The target is an acyl carrier protein from Alphaproteobacteria, and the partner is a 90-residue minibinder.

Target sequence: MASVKEIVLGAIKDINEDLDMEQFANPTDETPLYGDESELDSLSLVMLVGETEARINDEFDKAIVIASEKAMSMRNSPFRSIGALVEFIEGELAEA

Starting binder sequence: SFKEFYREALRMAKLLKTPKEKHRSKLFLLRAAIFHVKQEGFLEEKVKRLEELADRYEAADPNDEATLKAIGKEELKAFLKAIAAHHARQ

Predicted structure:
Amino acid sequence: MASVKEIVLGAIKDINEDLDMEQFANPTDETPLYGDESELDSLSLVMLVGETEARINDEFDKAIVIASEKAMSMRNSPFRSIGALVEFIEGELAEA
Amino acid sequence: SFKEFYREALRMAKLLKTPKEKHRSKLFLLRAAIFHVKQEGFLEEKVKRLEELADRYEAADPNDEATLKAIGKEELKAFLKAIAAHHARQ
Repeated sequence: MASVKEIVLGAIKDINEDLDMEQFANPTDETPLYGDESELDSLSLVMLVGETEARINDEFDKAIVIASEKAMSMRNSPFRSIGALVEFIEGELAEA
Repeated sequence: SFKEFYREALRMAKLLKTPKEKHRSKLFLLRAAIFHVKQEGFLEEKVKRLEELADRYEAADPNDEATLKAIGKEELKAFLKAIAAHHARQ
């Protein structure tokens, strides 16, 4: 069974085959995902979120929603870094 | 599929060098994405908001990176809200 982090990294690596962004070549929890420190554009993030959501739900047999009002209202955006996204998803899975 | 179309467009966009070229490419993809969600039956007010943001992106100076980035942040929120509203109706 793949971990949440492994799934997130896998989705990032797949889209990065097309994006070829250096920040995703050797990613860590602190790697910027979206925002002022990243060149990732909004459409690419939307596509990544959708792919990640599908993979997570399939792996864990769940129906969580990453693109949610909760995610968008958080004081510290879950989309700011790889680690932040992983933590958000782990939290959603624990509550499902 | 739209996902495959988008991924191919990203590969081609890596060859673009100038702000004007990048601006045109992003605008094209933005319009295509909006058309796609419209065809999927997304809520009209959310689609209208997305169209308004595309108009602002089109009108923005391709060399004004700060303005383009600010519009991009609004685009993200608008797309996610459109998706959330669409899922709520399923």

Every structure here is a computed model, and every verdict on whether a swap strengthens, weakens or preserves binding is a computed judgment too, not a measurement.

Which direction does the predicted affinity for the target move when we take the starting binder and change lysine 81 to glutamate? Upward, by a plain margin, so glutamate 81 joins the parent sequence. The position lies in the binder's helix 4, where the old lysine rests against the target's Met72. The new glutamate rests there too, so the local contact hardly changes. The other difference is far away, in helix 1, where the binder's Arg7 gains a salt bridge with the target's Asp14. Neither observation really explains the gain, and we should leave it at that.

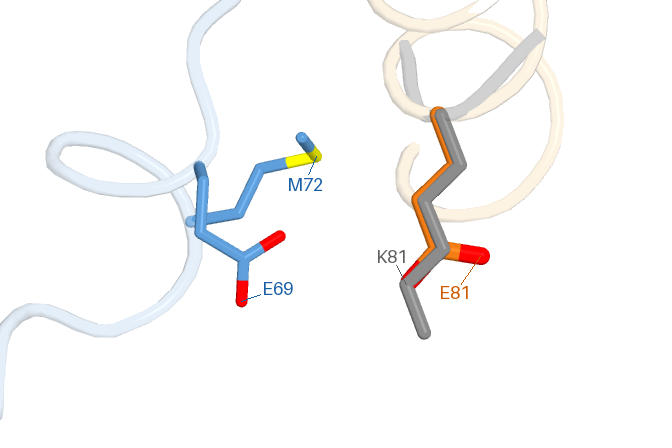
Lysine 81 to glutamate in the binder, with the old side chain in gray, the new one in orange and the target's Glu69 and Met72 in blue. Throughout, dashed lines are the polar contacts of just the one model drawn; the description keeps to bonds found in a majority of the models.

True or false: histidine 87 to arginine makes the design a weaker binder of the target. False, it is predicted to become a plainly stronger one, and arginine 87 is carried forward. This residue is near the end of helix 4. As histidine it makes only marginal contact with the target's Val65. As arginine it lies against Val65 and also forms a salt bridge with the target's Glu53. The likely reason is charge: a long, positive side chain can pair with an acidic residue that the histidine leaves unused.

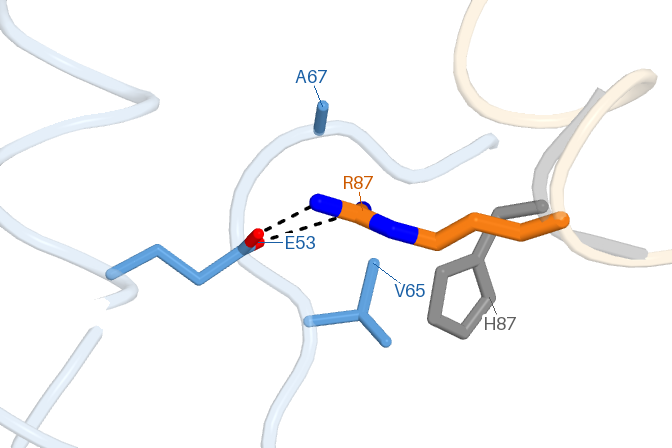
Histidine 87 to arginine in the binder, beside the target's Glu53, Val65 and Ala67.

Now two swaps at once. Does changing arginine 11 to glutamate and leucine 80 to valine make this binder stickier to the target? No, it is predicted to be far less sticky, and the parent sequence stays as it was. In the parent, Arg11 in helix 1 pairs with the target's Asp18, while Leu80 in helix 4 packs against Ala67, Met72 and Phe79. For the variant, the model settles on no dependable placement, so there are no new contacts to read. Putting a negative glutamate near Asp18 would be expected to repel, but the valine changes at the same time, and the two effects can't be separated.

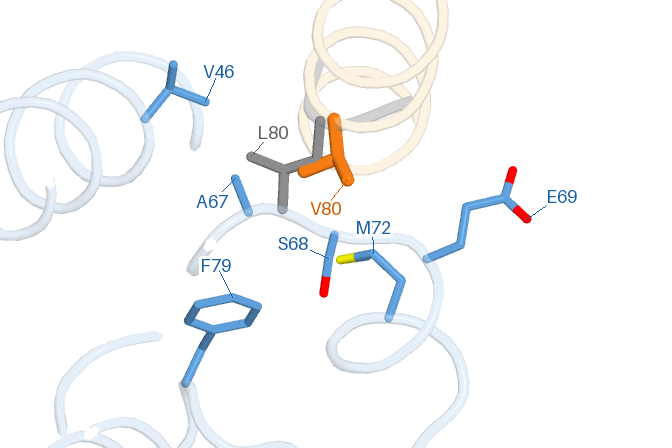
Leucine 80 to valine in the binder, with the target's Val46, Ala67, Ser68, Glu69, Met72 and Phe79.

Rate this pair in helix 4: lysine 73 to isoleucine with leucine 76 to glycine. Helps, helps plainly by prediction, and both swaps enter the parent sequence. Lysine 73 begins with a salt bridge to the target's Asp36 and a hydrogen bond from its own backbone to Tyr34. Isoleucine gives those up and packs on Gly35 and Asp36. Leucine 76 packs on Tyr34 and Leu45, whereas glycine has no side chain to pack and instead offers its backbone to Tyr34. Elsewhere, the binder's Tyr6 reaches Asp41, Leu30 meets Leu43, and Lys69 bonds to the backbone of Asp36, though Arg7 loses some packing. Perhaps the smaller glycine lets the helix sit closer, but the pair shares the credit.

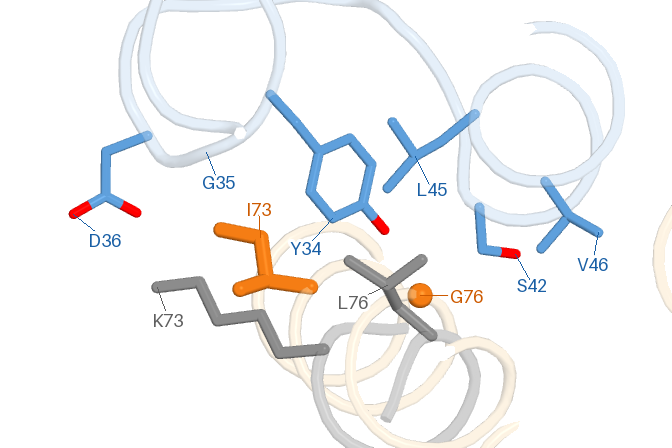
Lysine 73 to isoleucine and leucine 76 to glycine in the binder, near the target's Tyr34, Gly35, Asp36, Ser42, Leu45 and Val46.

What happens to binding in the lysine 77 to glutamine variant? It likely stays put, and the parent sequence is kept. This helix 4 residue only grazes the target's Tyr34 and Met72, and glutamine does the same. A side chain that does so little at the interface has little to lose, which probably accounts for the flat result even though a positive charge disappears.

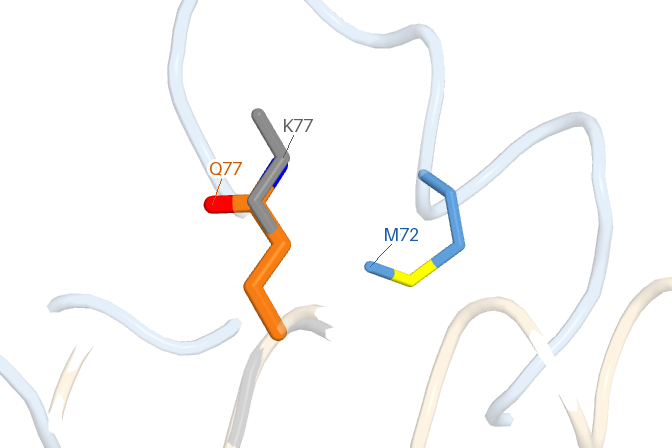
Lysine 77 to glutamine in the binder, beside the target's Met72.

Is binding lost with isoleucine 73 to lysine plus arginine 87 to glutamate? Yes, the predicted decline is large, and neither swap is kept. Lysine 73 is no idle residue here: its side chain bonds to the backbone of the target's Gly35, Ser38 and Leu40, and it packs on Tyr34 and Gly35. Glutamate 87 still touches Val65 but no longer has the salt bridge with Glu53. Two negative charges near each other are a plausible cause of trouble, though the lysine may contribute as well.

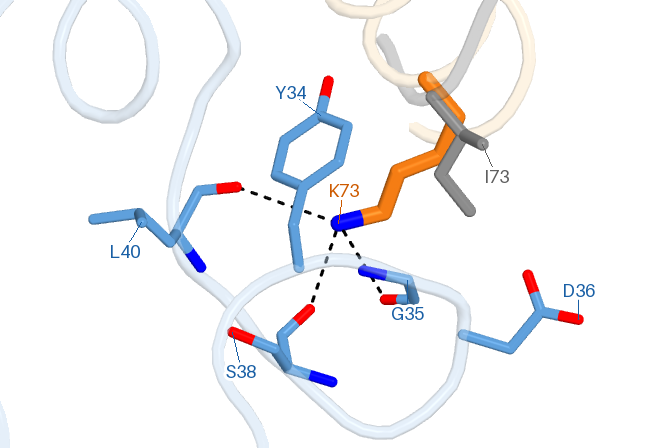
Isoleucine 73 to lysine in the binder, with the target's Tyr34, Gly35, Asp36, Ser38 and Leu40.

Which way does the modelled affinity go with arginine 7 to lysine and glutamate 81 to proline? Downward, a long way, and the parent sequence stands. Arginine 7, in helix 1, has salt bridges to the target's Asp14 and Asp18 and a side-chain bond to the backbone of Asp14. Lysine keeps only a light touch on Asp18. Proline 81 still rests on Met72, but proline fits poorly inside a helix, and the binder's Lys26, Leu30 and Leu80 each lose a contact. Which swap does the damage? This design alone can't tell us.

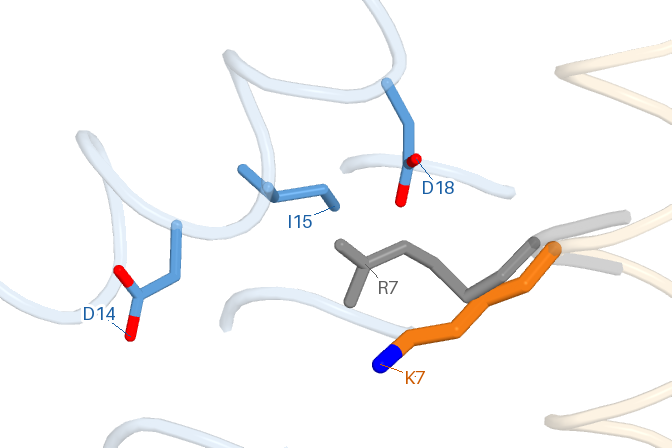
Arginine 7 to lysine in the binder, facing the target's Asp14, Ile15 and Asp18.

True or false: glycine 76 to valine makes a weaker binder. True, far weaker by prediction, so glycine stays. Yet look at the contacts: valine packs on the target's Tyr34, Ser42, Leu45 and Val46, where glycine has only its backbone hydrogen bond to Tyr34. That bond goes, along with Tyr6's bond to Asp41 and Arg7's salt bridge with Asp14. The likely lesson is about size: added bulk brings more local packing but seems to disturb better contacts around it.

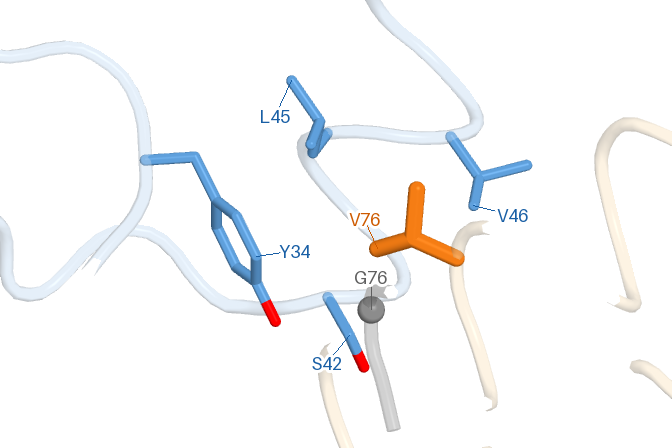
Glycine 76 to valine in the binder, among the target's Tyr34, Ser42, Leu45 and Val46.

Does isoleucine 83 to leucine, together with arginine 87 to phenylalanine, make the binder stickier? No, much less sticky in the model, and both swaps are dropped. Leucine 83 packs on the target's Ala67 just as isoleucine does. Phenylalanine 87, by contrast, finds no lasting partner, and the salt bridge to Glu53 and the packing on Val65 both vanish. An uncharged ring can't replace arginine's charge, which is a reasonable suspicion for the loss, but the leucine isn't cleared by this test.

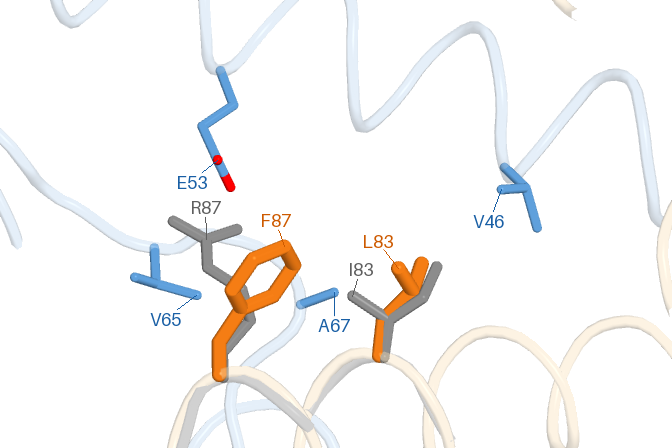
Isoleucine 83 to leucine and arginine 87 to phenylalanine in the binder, by the target's Val46, Glu53, Val65 and Ala67.

Rate phenylalanine 79 to leucine: helps, hurts, or neutral? Neutral, as far as the prediction goes, and the parent sequence remains in place. In helix 4, phenylalanine packs on the target's Leu43 and Val46. Leucine keeps Val46 and trades Leu43 for Ser42. Lys26 loses its salt bridge with Asp41 and Leu30 its packing on Leu43, while Ile83 gains Val46. Both side chains are greasy, which may be why the exchange is tolerated.

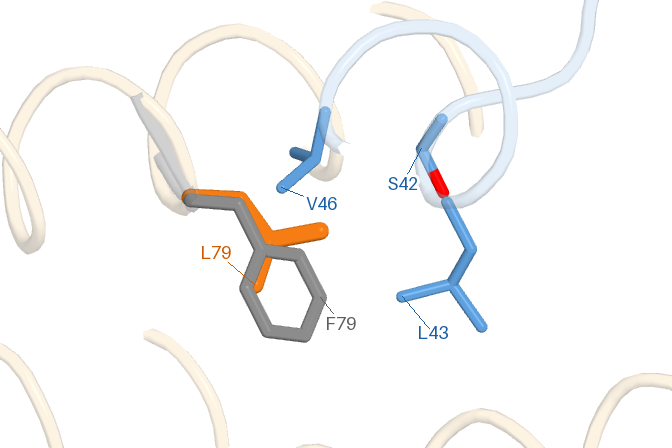
Phenylalanine 79 to leucine in the binder, against the target's Ser42, Leu43 and Val46.

What happens to binding with histidine 36 to tyrosine and glycine 76 to alanine? It likely goes down, plainly, and the parent sequence is unchanged. Residue 36, in helix 2, has no steady contact with the target in either form. Alanine 76 packs on Tyr34 and Ser42 but loses the backbone bond to Tyr34, and Lys69 loses its salt bridge with Glu39. Even one small methyl group may be unwelcome at position 76, although the tyrosine came along with it and can't be ruled out.

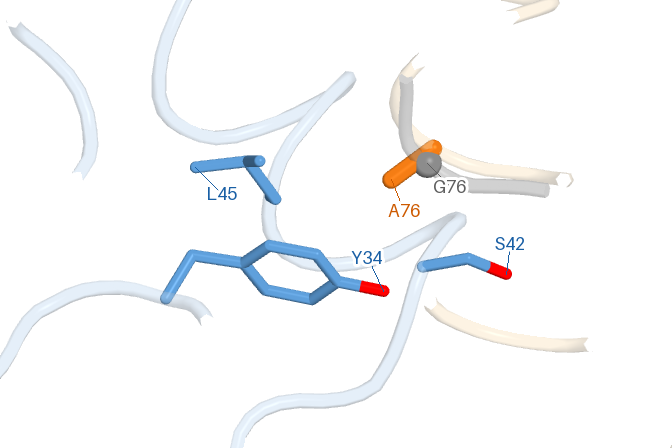
Glycine 76 to alanine in the binder, near the target's Tyr34, Ser42 and Leu45.

Is binding lost with leucine 29 to tryptophan? Yes, a plain decline is predicted, and leucine stays. This helix 2 residue scarcely meets the target's Leu43, before or after. The changes appear in helix 1: Phe2 no longer packs on Met47, and Tyr6 loses its bonds to the side chains of Asp41 and Ser44. Arg89 does pick up a salt bridge with Glu69. A much larger side chain might be shifting its surroundings, but the contacts show only the consequences.

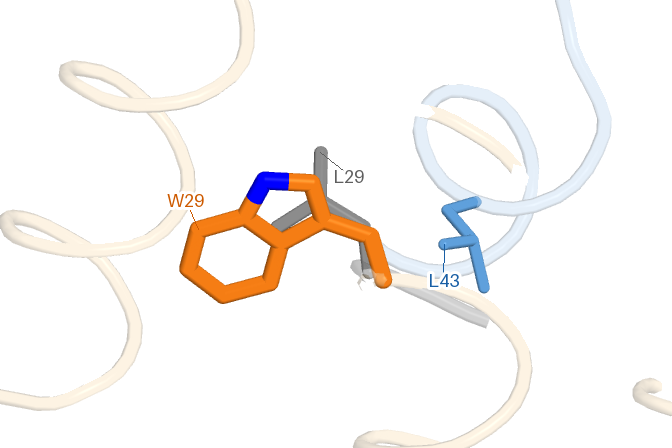
Leucine 29 to tryptophan in the binder, beside the target's Leu43.

Which direction does the affinity move with arginine 7 to lysine and leucine 10 to isoleucine, both in helix 1? Nowhere, by prediction; it stays put, and so does the parent sequence. Lysine 7 again only brushes Asp18, giving up the bonds to Asp14. Isoleucine 10 still packs on Leu19 but leaves Asp18. Tyr6 and Arg11 also lose polar contacts, and Leu29 gains packing on Leu43. On paper that is a net loss, so the contact list doesn't explain the steady result.

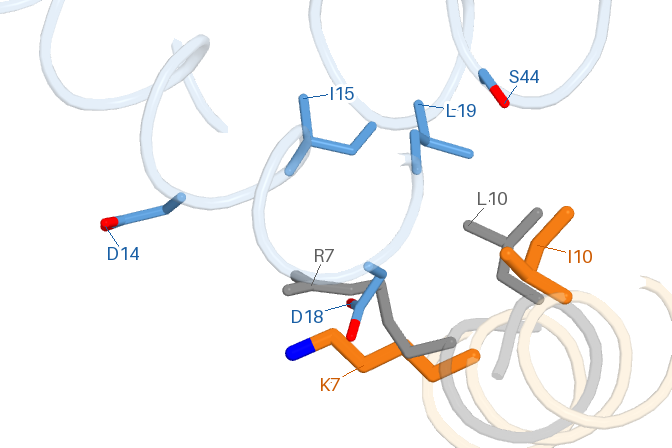
Leucine 10 to isoleucine and arginine 7 to lysine in the binder, with the target's Asp14, Ile15, Asp18, Leu19 and Ser44.

True or false: lysine 14 to glutamine with alanine 84 to glutamate weakens the binder. True, and the predicted loss is large, so both are set aside. In the parent, the side chain of Lys14 in helix 1 bonds to the backbone of the target's Glu17 and Asp18, and Ala84 in helix 4 packs on Ser68 and Glu69. The variant has no trustworthy placement to inspect. One swap removes a positive charge from an acidic patch, and the other sets a negative charge near Glu69. Either could hurt, and the test doesn't divide the blame.

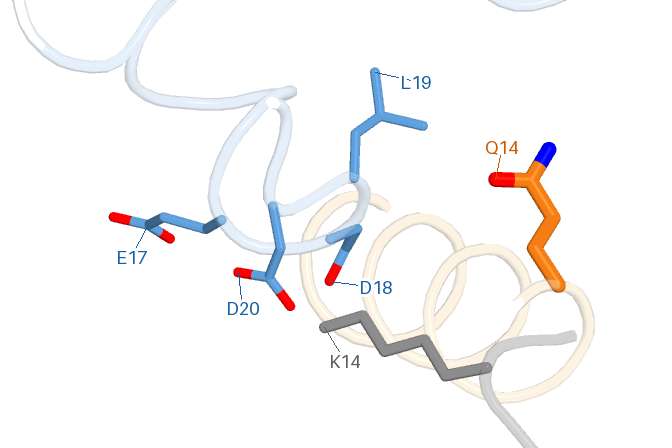
Lysine 14 to glutamine, with the variant laid onto the earlier design's pose, near the target's Glu17, Asp18, Leu19 and Asp20.

Does leucine 30 to arginine, paired with isoleucine 83 to leucine, make the binder stickier? No, far less sticky by prediction, and the parent sequence holds. Leucine 30, in helix 2, packs on the target's Leu43; arginine only skims Ser42 and Leu43. Leucine 83 keeps its packing on Ala67. Arg7 also loses its salt bridge with Asp14. A charged side chain suits a greasy neighbor poorly, which makes arginine 30 a fair suspect, but no more than that.

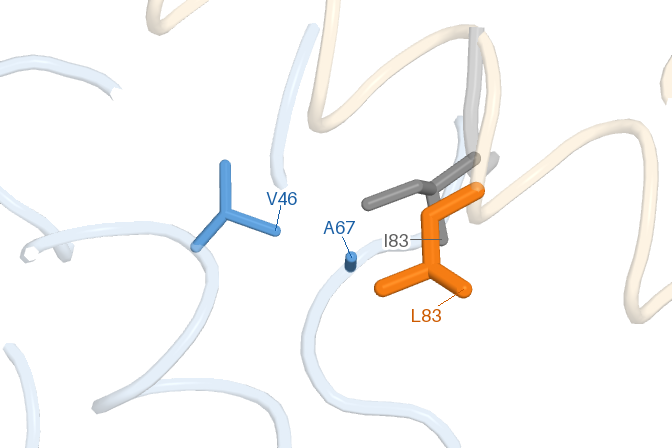
Isoleucine 83 to leucine in the binder, near the target's Val46 and Ala67.

Rate alanine 84 to isoleucine, on its own. Hurts, and hurts badly in the model, so alanine stays. Isoleucine holds the contacts with the target's Ser68 and Glu69 and even adds Ala67. Meanwhile Lys69 loses its salt bridge with Glu39, Leu80 leaves Leu45, and Glu81 leaves Met72. The inference is again size: a bulkier side chain gains a neighbor but probably pushes helix 4 out of its better fit.

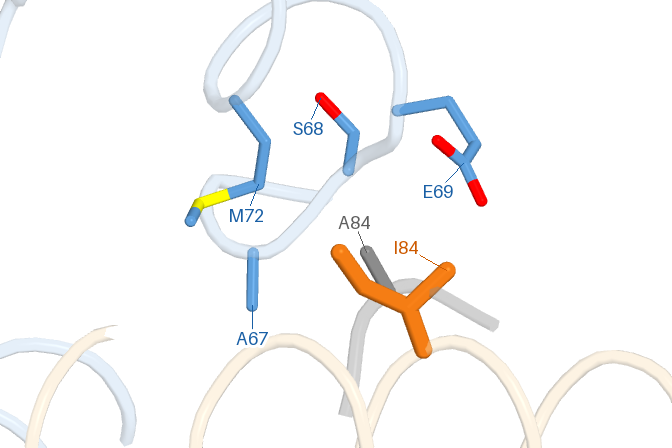
Alanine 84 to isoleucine in the binder, with the target's Ala67, Ser68, Glu69 and Met72.

What happens to binding when arginine 7 to lysine is made alone? It likely stays put, and arginine remains in the parent sequence. The bonds to Asp14 and the salt bridge to Asp18 disappear, leaving a faint touch on Asp18, and Leu10 no longer packs on Asp18. Lysine keeps the positive charge, which may be enough near these acidic residues. This result also casts light back on the lysine 7 and proline 81 pair: since lysine alone costs little, the proline is the likelier culprit there.

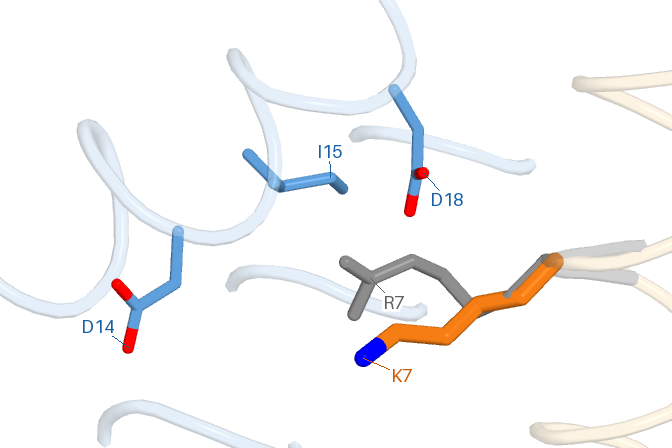
Arginine 7 to lysine as a single swap in the binder, facing the target's Asp14, Ile15 and Asp18.

Is binding preserved with lysine 3 to glutamine and isoleucine 73 to methionine? No, it is predicted to decline plainly, and neither swap is adopted. Glutamine 3, in helix 1, still packs on the target's Met47 but can't form the salt bridge with Glu51, because it carries no charge. Methionine 73 packs on Gly35 and Asp36 just as isoleucine does, yet Lys69 loses its salt bridge with Glu39. The missing charge at position 3 is a sensible suspect, with the methionine still in question.

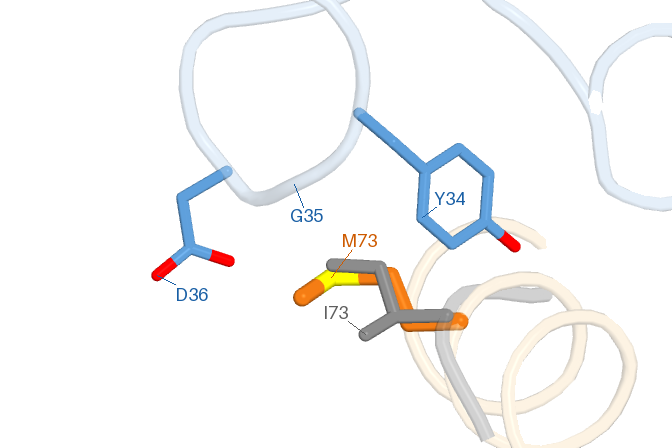
Isoleucine 73 to methionine in the binder, near the target's Tyr34, Gly35 and Asp36.

So the best design is the parent sequence that has stood since the isoleucine 73 and glycine 76 pair. It carries four swaps: lysine 73 to isoleucine, leucine 76 to glycine, lysine 81 to glutamate and histidine 87 to arginine. It is predicted to bind far better than the starting design.

Final binder sequence: SFKEFYREALRMAKLLKTPKEKHRSKLFLLRAAIFHVKQEGFLEEKVKRLEELADRYEAADPNDEATLKAIGIEEGKAFLEAIAAHRARQ

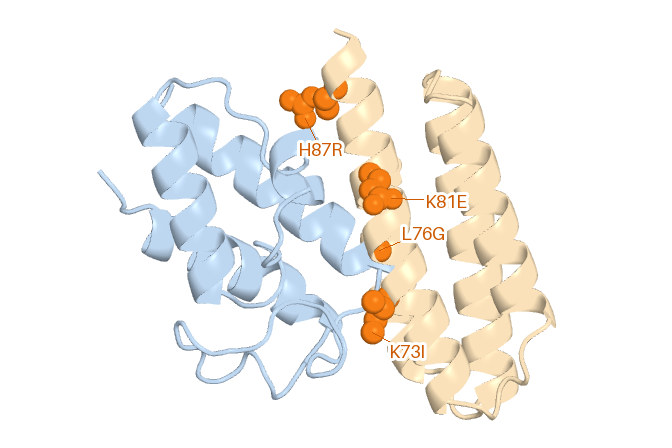
The whole final complex, with the target in pale blue, the binder in pale orange and the side chains that differ from the start as orange spheres.

What, then, does this target want from a binder? The predictions favor positive charge where the target is acidic. At position 87, arginine reaches Glu53, and both replacements that lose that bridge come with large predicted losses, though each has a companion swap. Position 7 seems to need a positive charge more than arginine in particular, since lysine serves about as well. Lysines 3 and 14 and arginine 11 look worth keeping for the same reason, but they are tested only in pairs.

Between these charges, the target offers greasy ground around Leu43, Val46 and Met47. Phenylalanine or leucine works at position 79, and a greasy residue seems wise at 30 and 80, with the doubt that paired swaps leave. At 73, isoleucine belongs to the best design, while lysine and methionine appear only in weaker pairs.

The predictions also favor small residues where helix 4 lies close to the target: glycine at 76 and alanine at 84. Valine at 76 and isoleucine at 84, each tested alone, are both predicted to cost a great deal despite touching more of the target. Avoid bulk there, be wary of tryptophan at 29, and keep proline out of position 81. Glutamate at 81 is favored even though the contacts don't say why. Above all, judge a swap by what happens across the whole interface, not by how many neighbors the new side chain finds.